Biochemist: The surface this antibody Fv is to cover spans helices, strands and loops of an HPr family phosphocarrier protein from Bacillota.

The target is: MKNRKIKINLKNPERIKDFLKTVEKYKSDIDIMTDRATIDAKSIIGIFALDLTDDIYVQIISDNVAECRKFEAEMEQFR

The starting Fv is: VH: EVQLQQSGPELVKPGASVKISCKASGYTFTRYSMHWVKQSHGKSLEWVGYTFPEIDATGYNQKFKSKATLTLDNSSRTAYMELRSLTSEDSAVYYCVRLESLNNYSIFQYWGQGTTLTVSS VL: DIKMTQSPSSMYASLGERVTITCKASQGIYNRLSWFQQKPGKSPKTLIYRANSLVDGVPSRFSGSGSGQDYSLTISSLEYEDMGIYYCLQLYSDALTFGAGTKLELK

Here is the predicted structure of the unmutated complex.
Amino acid sequence: MKNRKIKINLKNPERIKDFLKTVEKYKSDIDIMTDRATIDAKSIIGIFALDLTDDIYVQIISDNVAECRKFEAEMEQFR
Amino acid sequence: EVQLQQSGPELVKPGASVKISCKASGYTFTRYSMHWVKQSHGKSLEWVGYTFPEIDATGYNQKFKSKATLTLDNSSRTAYMELRSLTSEDSAVYYCVRLESLNNYSIFQYWGQGTTLTVSS
Amino acid sequence: DIKMTQSPSSMYASLGERVTITCKASQGIYNRLSWFQQKPGKSPKTLIYRANSLVDGVPSRFSGSGSGQDYSLTISSLEYEDMGIYYCLQLYSDALTFGAGTKLELK
């Protein structure tokens, strides 16, 4: 099940490091996407292939409402 | 022009260690991750891992975590792969390759010339 | 790890023939697939990225297609210089994995 896409900003290396630490705690799959690409949000290699100045969205793939709410709350720091 | 120049061939005995270098030129070394690929028997390709200077990050294929150590020297624009406790299974050609982004997709466009490692008794 | 099943492992083809090589991923990889050519004694060379996008300088007789789990590389009219080994690579997960390779030889 796919959840709401959340717009985030990963425009510098420290945000990328913090983002990876945050998403690795989740067992559910998390996608990062742009207009033209979808990658595994837990993949540092994939993230560094993106143009990080473009609009970037994340989406957790989870049926667990509590997990989804926690994810949305944690993504606020990356807006 | 982007160039990756690897150190020369190595002939070593089992149990030894070897350090292979990959010297980069023609680009801002710190802005790109450097990756290593093993080619066994002239065909089989395996990804070993990467270094990324910009964020001081290193990552490994789990298969190689106990075998390889990846390092870099920003001042000389050189990436290194050390392989330890060598066996005949480590005999291969090893490539460095730069990962880059093209239209938001990962691409391996610039490869080193390869370093042949032969481990024999 | 995402397994890449590449076929055939080897093939013979004539000059001017249409050649197709396939890769199947063990899960969807969202077109994060590259095709490489390796000529004898040389480093691999990327032909195609994002499943179907030609790298600048690669001849137009090469094309890529597919989506989801199933991908193909096609050479529309084989040339002598196309001999070598062809590989697919998935770059969707951080555990990068290659297909086993396809050795292409002229008849």

Structural biologist: All structures and binding effects here are computed, not measured. Numbering runs sequentially along each chain, without an antibody scheme.

Biochemist: Does the first trial, heavy-chain H35->F/Y50->I/F52->I with light-chain D94->T, make a weaker binder?

Structural biologist: Yes, it is predicted to be weaker. Neither design has a reliable pose, so contacts cannot explain why. The start remains the current lead.

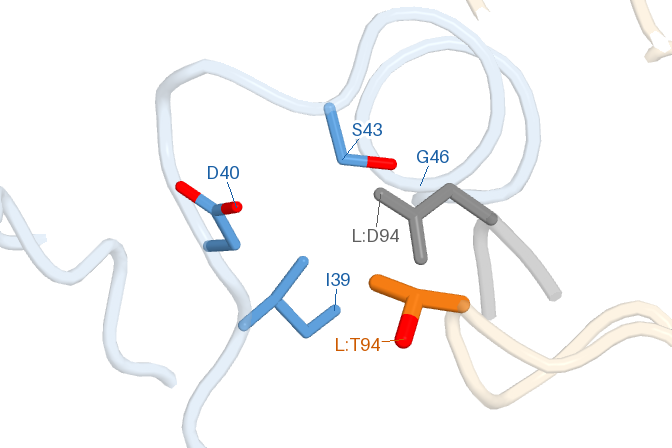
Light-chain D94->T near target D40 and S43, with the old binder laid onto the new pose, the old side chain gray, the new one orange and target residues blue. Here and below, any dashes link polar atoms that lie close in one sampled model; a bond that most other predictions lack is treated as absent in the text.

Biochemist: Does heavy-chain A57->D with light-chain R32->E enhance affinity?

Structural biologist: No, predicted affinity is diminished. Again there is no trustworthy pose to interpret.

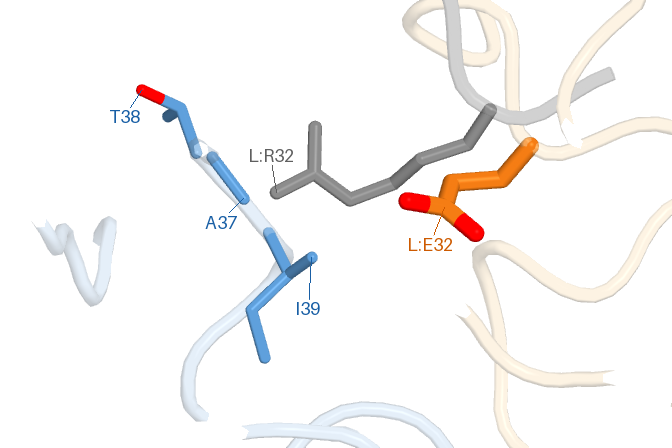
Light-chain R32->E beside target A37, T38 and I39.

Biochemist: Is light-chain R32->N alone an improvement?

Structural biologist: Yes, a large predicted improvement, and it becomes the current lead. The Fv now has a defined pose, with the asparagine hydrogen-bonding to the backbone of target T38. A short, neutral amide probably suits this strand better than a long, charged side chain.

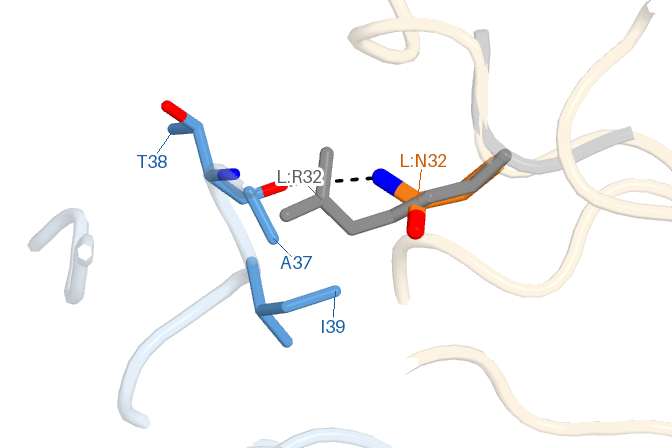
Light-chain R32->N beside target A37, T38 and I39.

Biochemist: Verdict on heavy-chain Y50->W/F52->L/L99->E/S106->E?

Structural biologist: Strongly detrimental in the prediction, and the pose becomes uncertain. In the current lead, heavy-chain F52 rests against target F48, while heavy-chain L99 and S106 contact target I45. Two carboxylates beside that nonpolar patch may be costly, though no mutation is isolated.

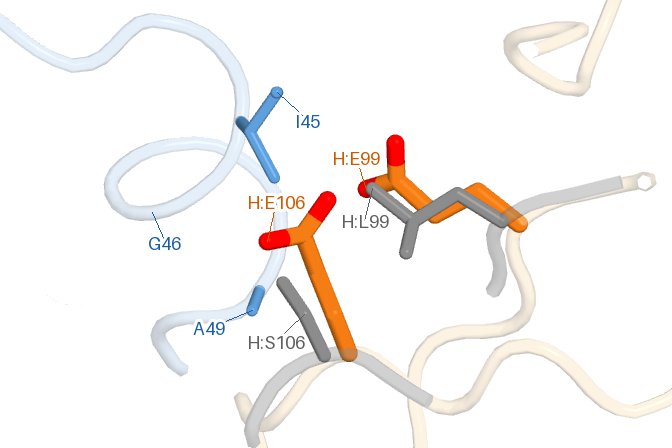
Heavy-chain L99->E/S106->E near target I45, G46 and A49, with the variant laid onto the earlier pose.

Biochemist: Is heavy-chain S106->N with light-chain N32->S worth it?

Structural biologist: Probably not; binding is predicted to fall. Heavy-chain N106 keeps the hydrogen bond to the target I45 backbone and adds contact with target A49. Light-chain S32, however, loses the bond to target T38, perhaps because serine is too short.

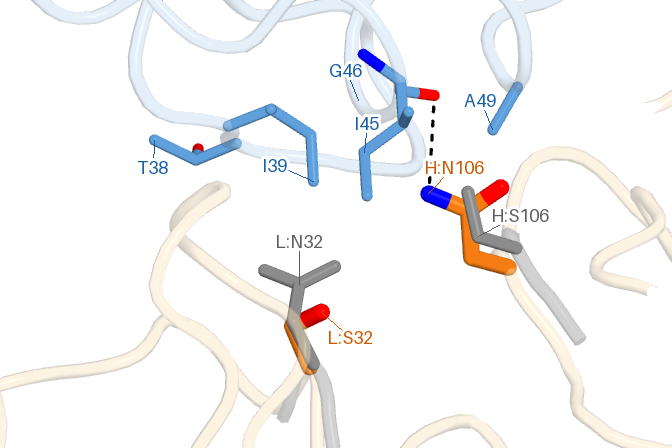
Heavy-chain S106->N and light-chain N32->S with target T38, I39, I45 and A49.

Biochemist: Does heavy-chain F52->I/I55->L/Y105->F with light-chain S93->K weaken binding?

Structural biologist: No, it is predicted to strengthen it, and all four carry forward. Heavy-chain I52 reaches target I44 as well as F48. Heavy-chain L55 keeps both of those contacts and trades target K17 for nonpolar P13 and I16. Light-chain K93 replaces a hydrogen bond to target D40 with a salt bridge to target D29. Heavy-chain F105 gives up contacts with target R36 and A37. Better packing and charge pairing plausibly outweigh that loss, but the credit belongs to the set.

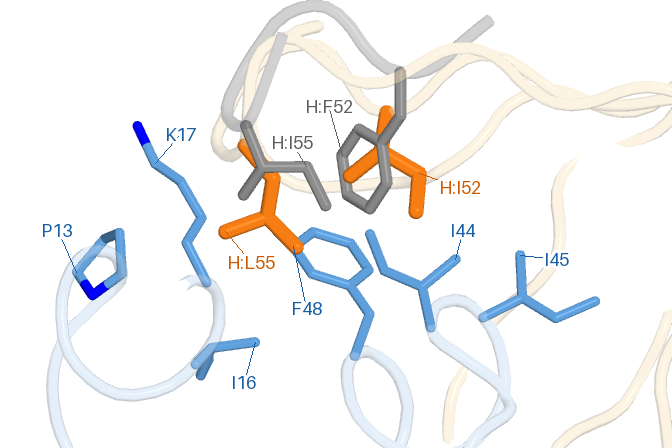
Heavy-chain F52->I/I55->L among target P13, I16, I44 and F48.

Biochemist: Does heavy-chain L55->I/S106->I enhance affinity over the current lead?

Structural biologist: No, computed affinity is diminished. Heavy-chain I106 adds packing against target I45 and A49, but heavy-chain I55 retains only target I44. Leucine, which branches farther from the backbone, may fit that patch better.

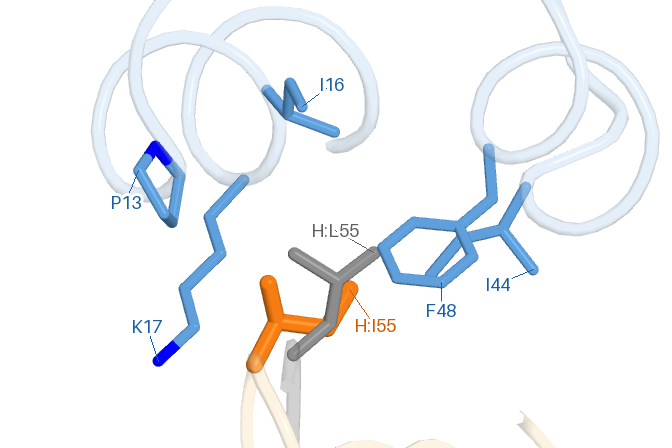
Heavy-chain L55->I with target P13, I16, I44 and F48.

Biochemist: Would heavy-chain L55->K with light-chain K93->H be an improvement?

Structural biologist: No, a large predicted step backward. The new lysine merely grazes target P13, abandoning leucine's hydrophobic contacts. The histidine hydrogen-bonds to target D40 but lacks the salt bridge to target D29. Either loss could matter.

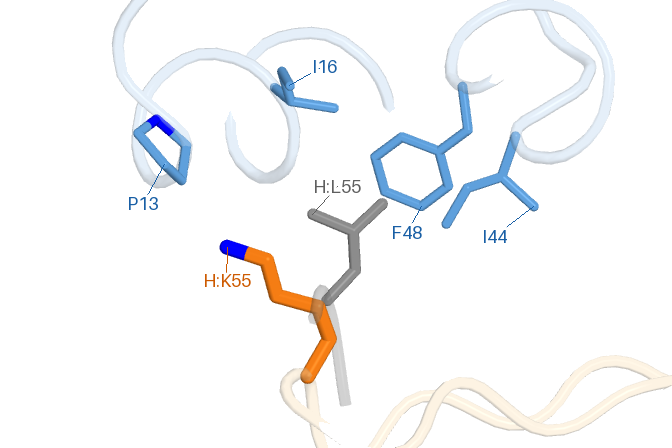
Heavy-chain L55->K with target P13, I16, I44 and F48.

Biochemist: Verdict on light-chain D94->F?

Structural biologist: Detrimental, as modelled. Phenylalanine lies against target I44 and I45 but forfeits aspartate's hydrogen bond to target S43, and some packing elsewhere disappears. This edge of the hydrophobic patch seems to prefer a small polar partner.

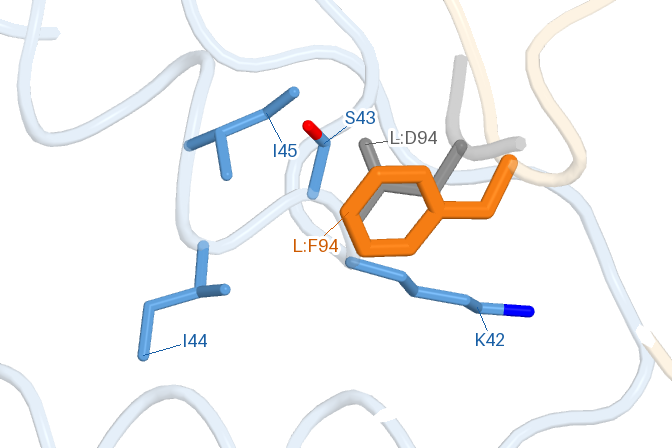
Light-chain D94->F beside target S43, I44 and I45.

Biochemist: Is heavy-chain Y50->H/S106->T with light-chain Y92->F/L96->F worth making?

Structural biologist: Probably not; binding is expected to fall. Without its hydroxyl, light-chain F92 cannot hydrogen-bond to target D31, and the backbone pairing with target D40 also goes. Heavy-chain H50 loses target I44. The other two new residues contact target I45, and the effects cannot be separated.

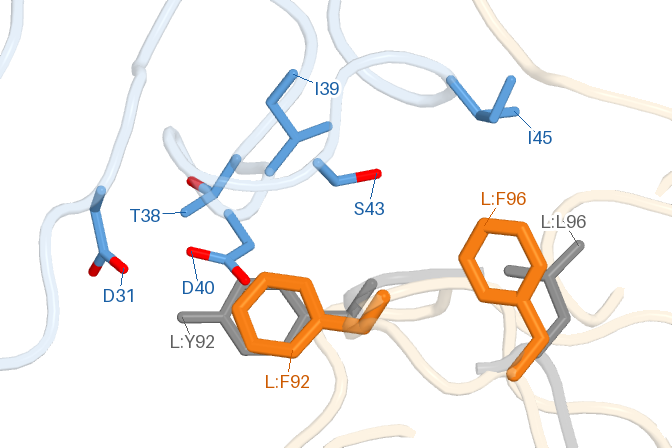
Light-chain Y92->F/L96->F with target D31, D40 and I45.

Biochemist: Does heavy-chain N103->Y make a weaker binder?

Structural biologist: Not weaker, just about equivalent in the prediction, so the current lead stays. Either residue only brushes target R36. Heavy-chain N104 loses its hydrogen bond to target D54, apparently at little cost.

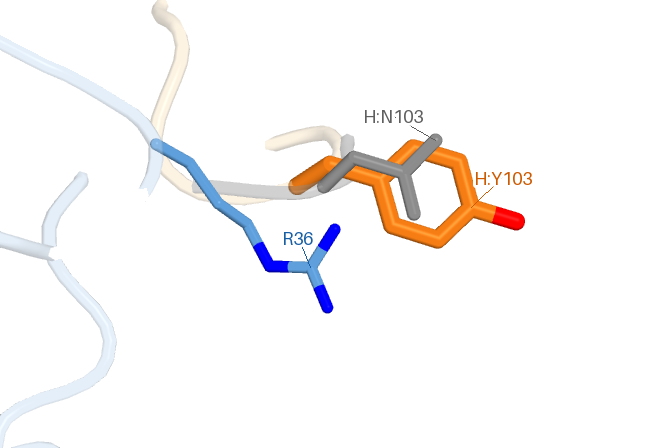
Heavy-chain N103->Y near target R36.

Biochemist: Does heavy-chain L99->N/N104->W with light-chain Y92->E/L96->V enhance affinity?

Structural biologist: No, predicted affinity is greatly diminished, and no dependable pose remains. Previously, heavy-chain N104 bonds to target D51 and D54, and light-chain Y92 to target D31 and D40. Tryptophan may crowd the loop and glutamate may repel the aspartates, but that is inference.

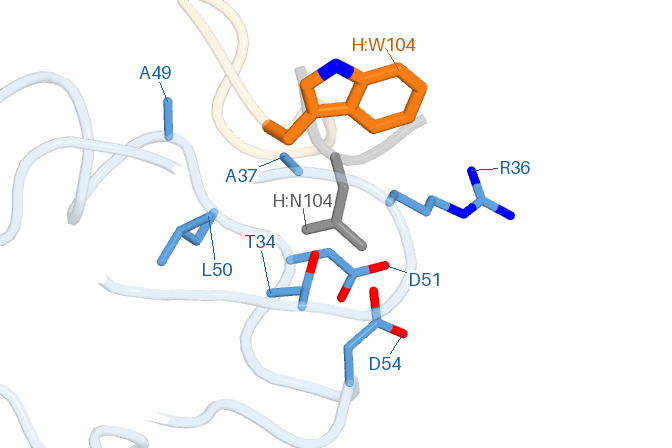
Heavy-chain N104->W near target R36, D51 and D54.

Biochemist: Is heavy-chain S33->I with light-chain Y30->L an improvement?

Structural biologist: No, a predicted step backward. The positions keep their packing against target F48 and T38, respectively, but leucine cannot make tyrosine's hydrogen bond to target D31. Heavy-chain E54 also loses target F48, and heavy-chain L55 slips from target I16 to K17.

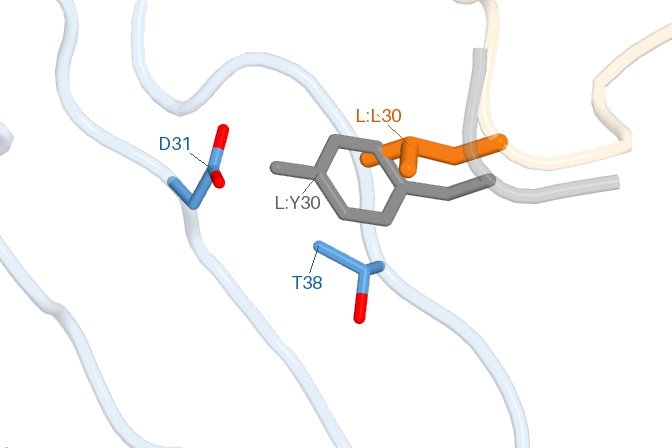
Light-chain Y30->L beside target D31 and T38.

Biochemist: Verdict on heavy-chain R31->Q/E54->R/N104->E with light-chain Y30->L?

Structural biologist: Roughly neutral by prediction, and not kept. Heavy-chain E104 gains a salt bridge to target R36 and a hydrogen bond to target T34, but sits near the like-charged target D54. Light-chain L30 again lacks the bond to target D31, and the other two new residues contribute little contact. Gains and losses may cancel.

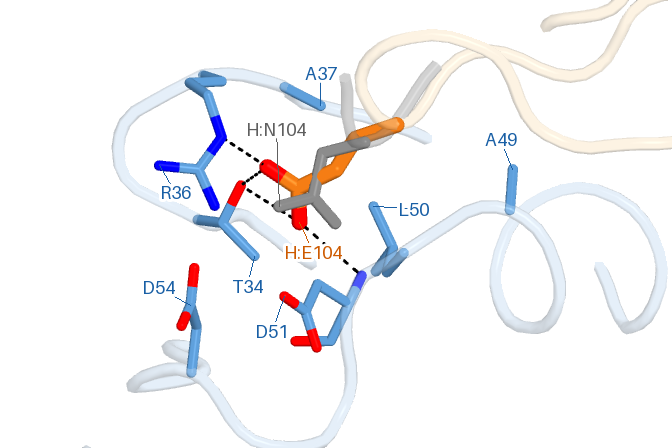
Heavy-chain N104->E among target T34, R36, D51 and D54.

Biochemist: Is heavy-chain S106->A with light-chain A95->P worth it?

Structural biologist: Probably, yes. A gain in binding is predicted, and both are kept. Contacts do not explain it: alanine, like serine, only skims the target, and light-chain position 95 makes no lasting contact either way. Proline might stiffen its loop, but neither mutation is tested alone.

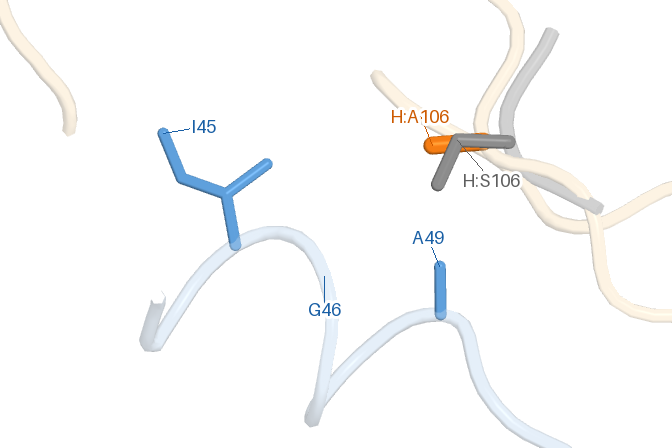
Heavy-chain S106->A near target I45, G46 and A49.

Biochemist: Which design comes out best overall?

Structural biologist: The one carrying heavy-chain F52->I/I55->L/Y105->F/S106->A and light-chain R32->N/S93->K/A95->P. It is predicted to bind far better than the start, with a confidently modelled interface.

Its sequence is: VH: EVQLQQSGPELVKPGASVKISCKASGYTFTRYSMHWVKQSHGKSLEWVGYTIPELDATGYNQKFKSKATLTLDNSSRTAYMELRSLTSEDSAVYYCVRLESLNNFAIFQYWGQGTTLTVSS VL: DIKMTQSPSSMYASLGERVTITCKASQGIYNNLSWFQQKPGKSPKTLIYRANSLVDGVPSRFSGSGSGQDYSLTISSLEYEDMGIYYCLQLYKDPLTFGAGTKLELK

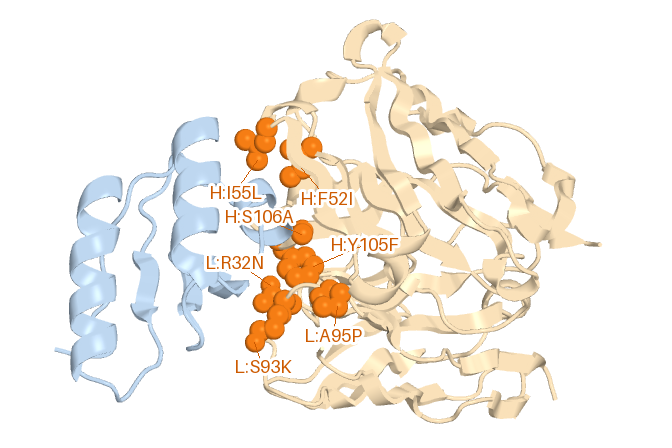
The whole final complex, with the target pale blue, the binder pale orange and side chains that differ from the start as orange spheres.

Biochemist: What does this target want from a binder?

Structural biologist: The predictions favor nonpolar cover for its helices. Heavy-chain Y50, I52 and L55 and light-chain L96 meet target I44, I45 and F48, with heavy-chain L55 extending to target P13 and I16.

Around that patch they favor specific polar partners: an amide at light-chain 32 for the target T38 backbone, tyrosine at light-chain 92 for target D31 and D40, lysine at light-chain 93 for target D29, and aspartate at light-chain 94 for target S43. Of these, only light-chain 32 and 94 have support from single mutations.

They disfavor arginine at light-chain 32 and phenylalanine at light-chain 94. More tentatively, since those mutations come in groups, they argue against charge at heavy-chain 55 or 99, anything larger than serine at heavy-chain 106, and an acid at light-chain 92 facing the target's aspartates.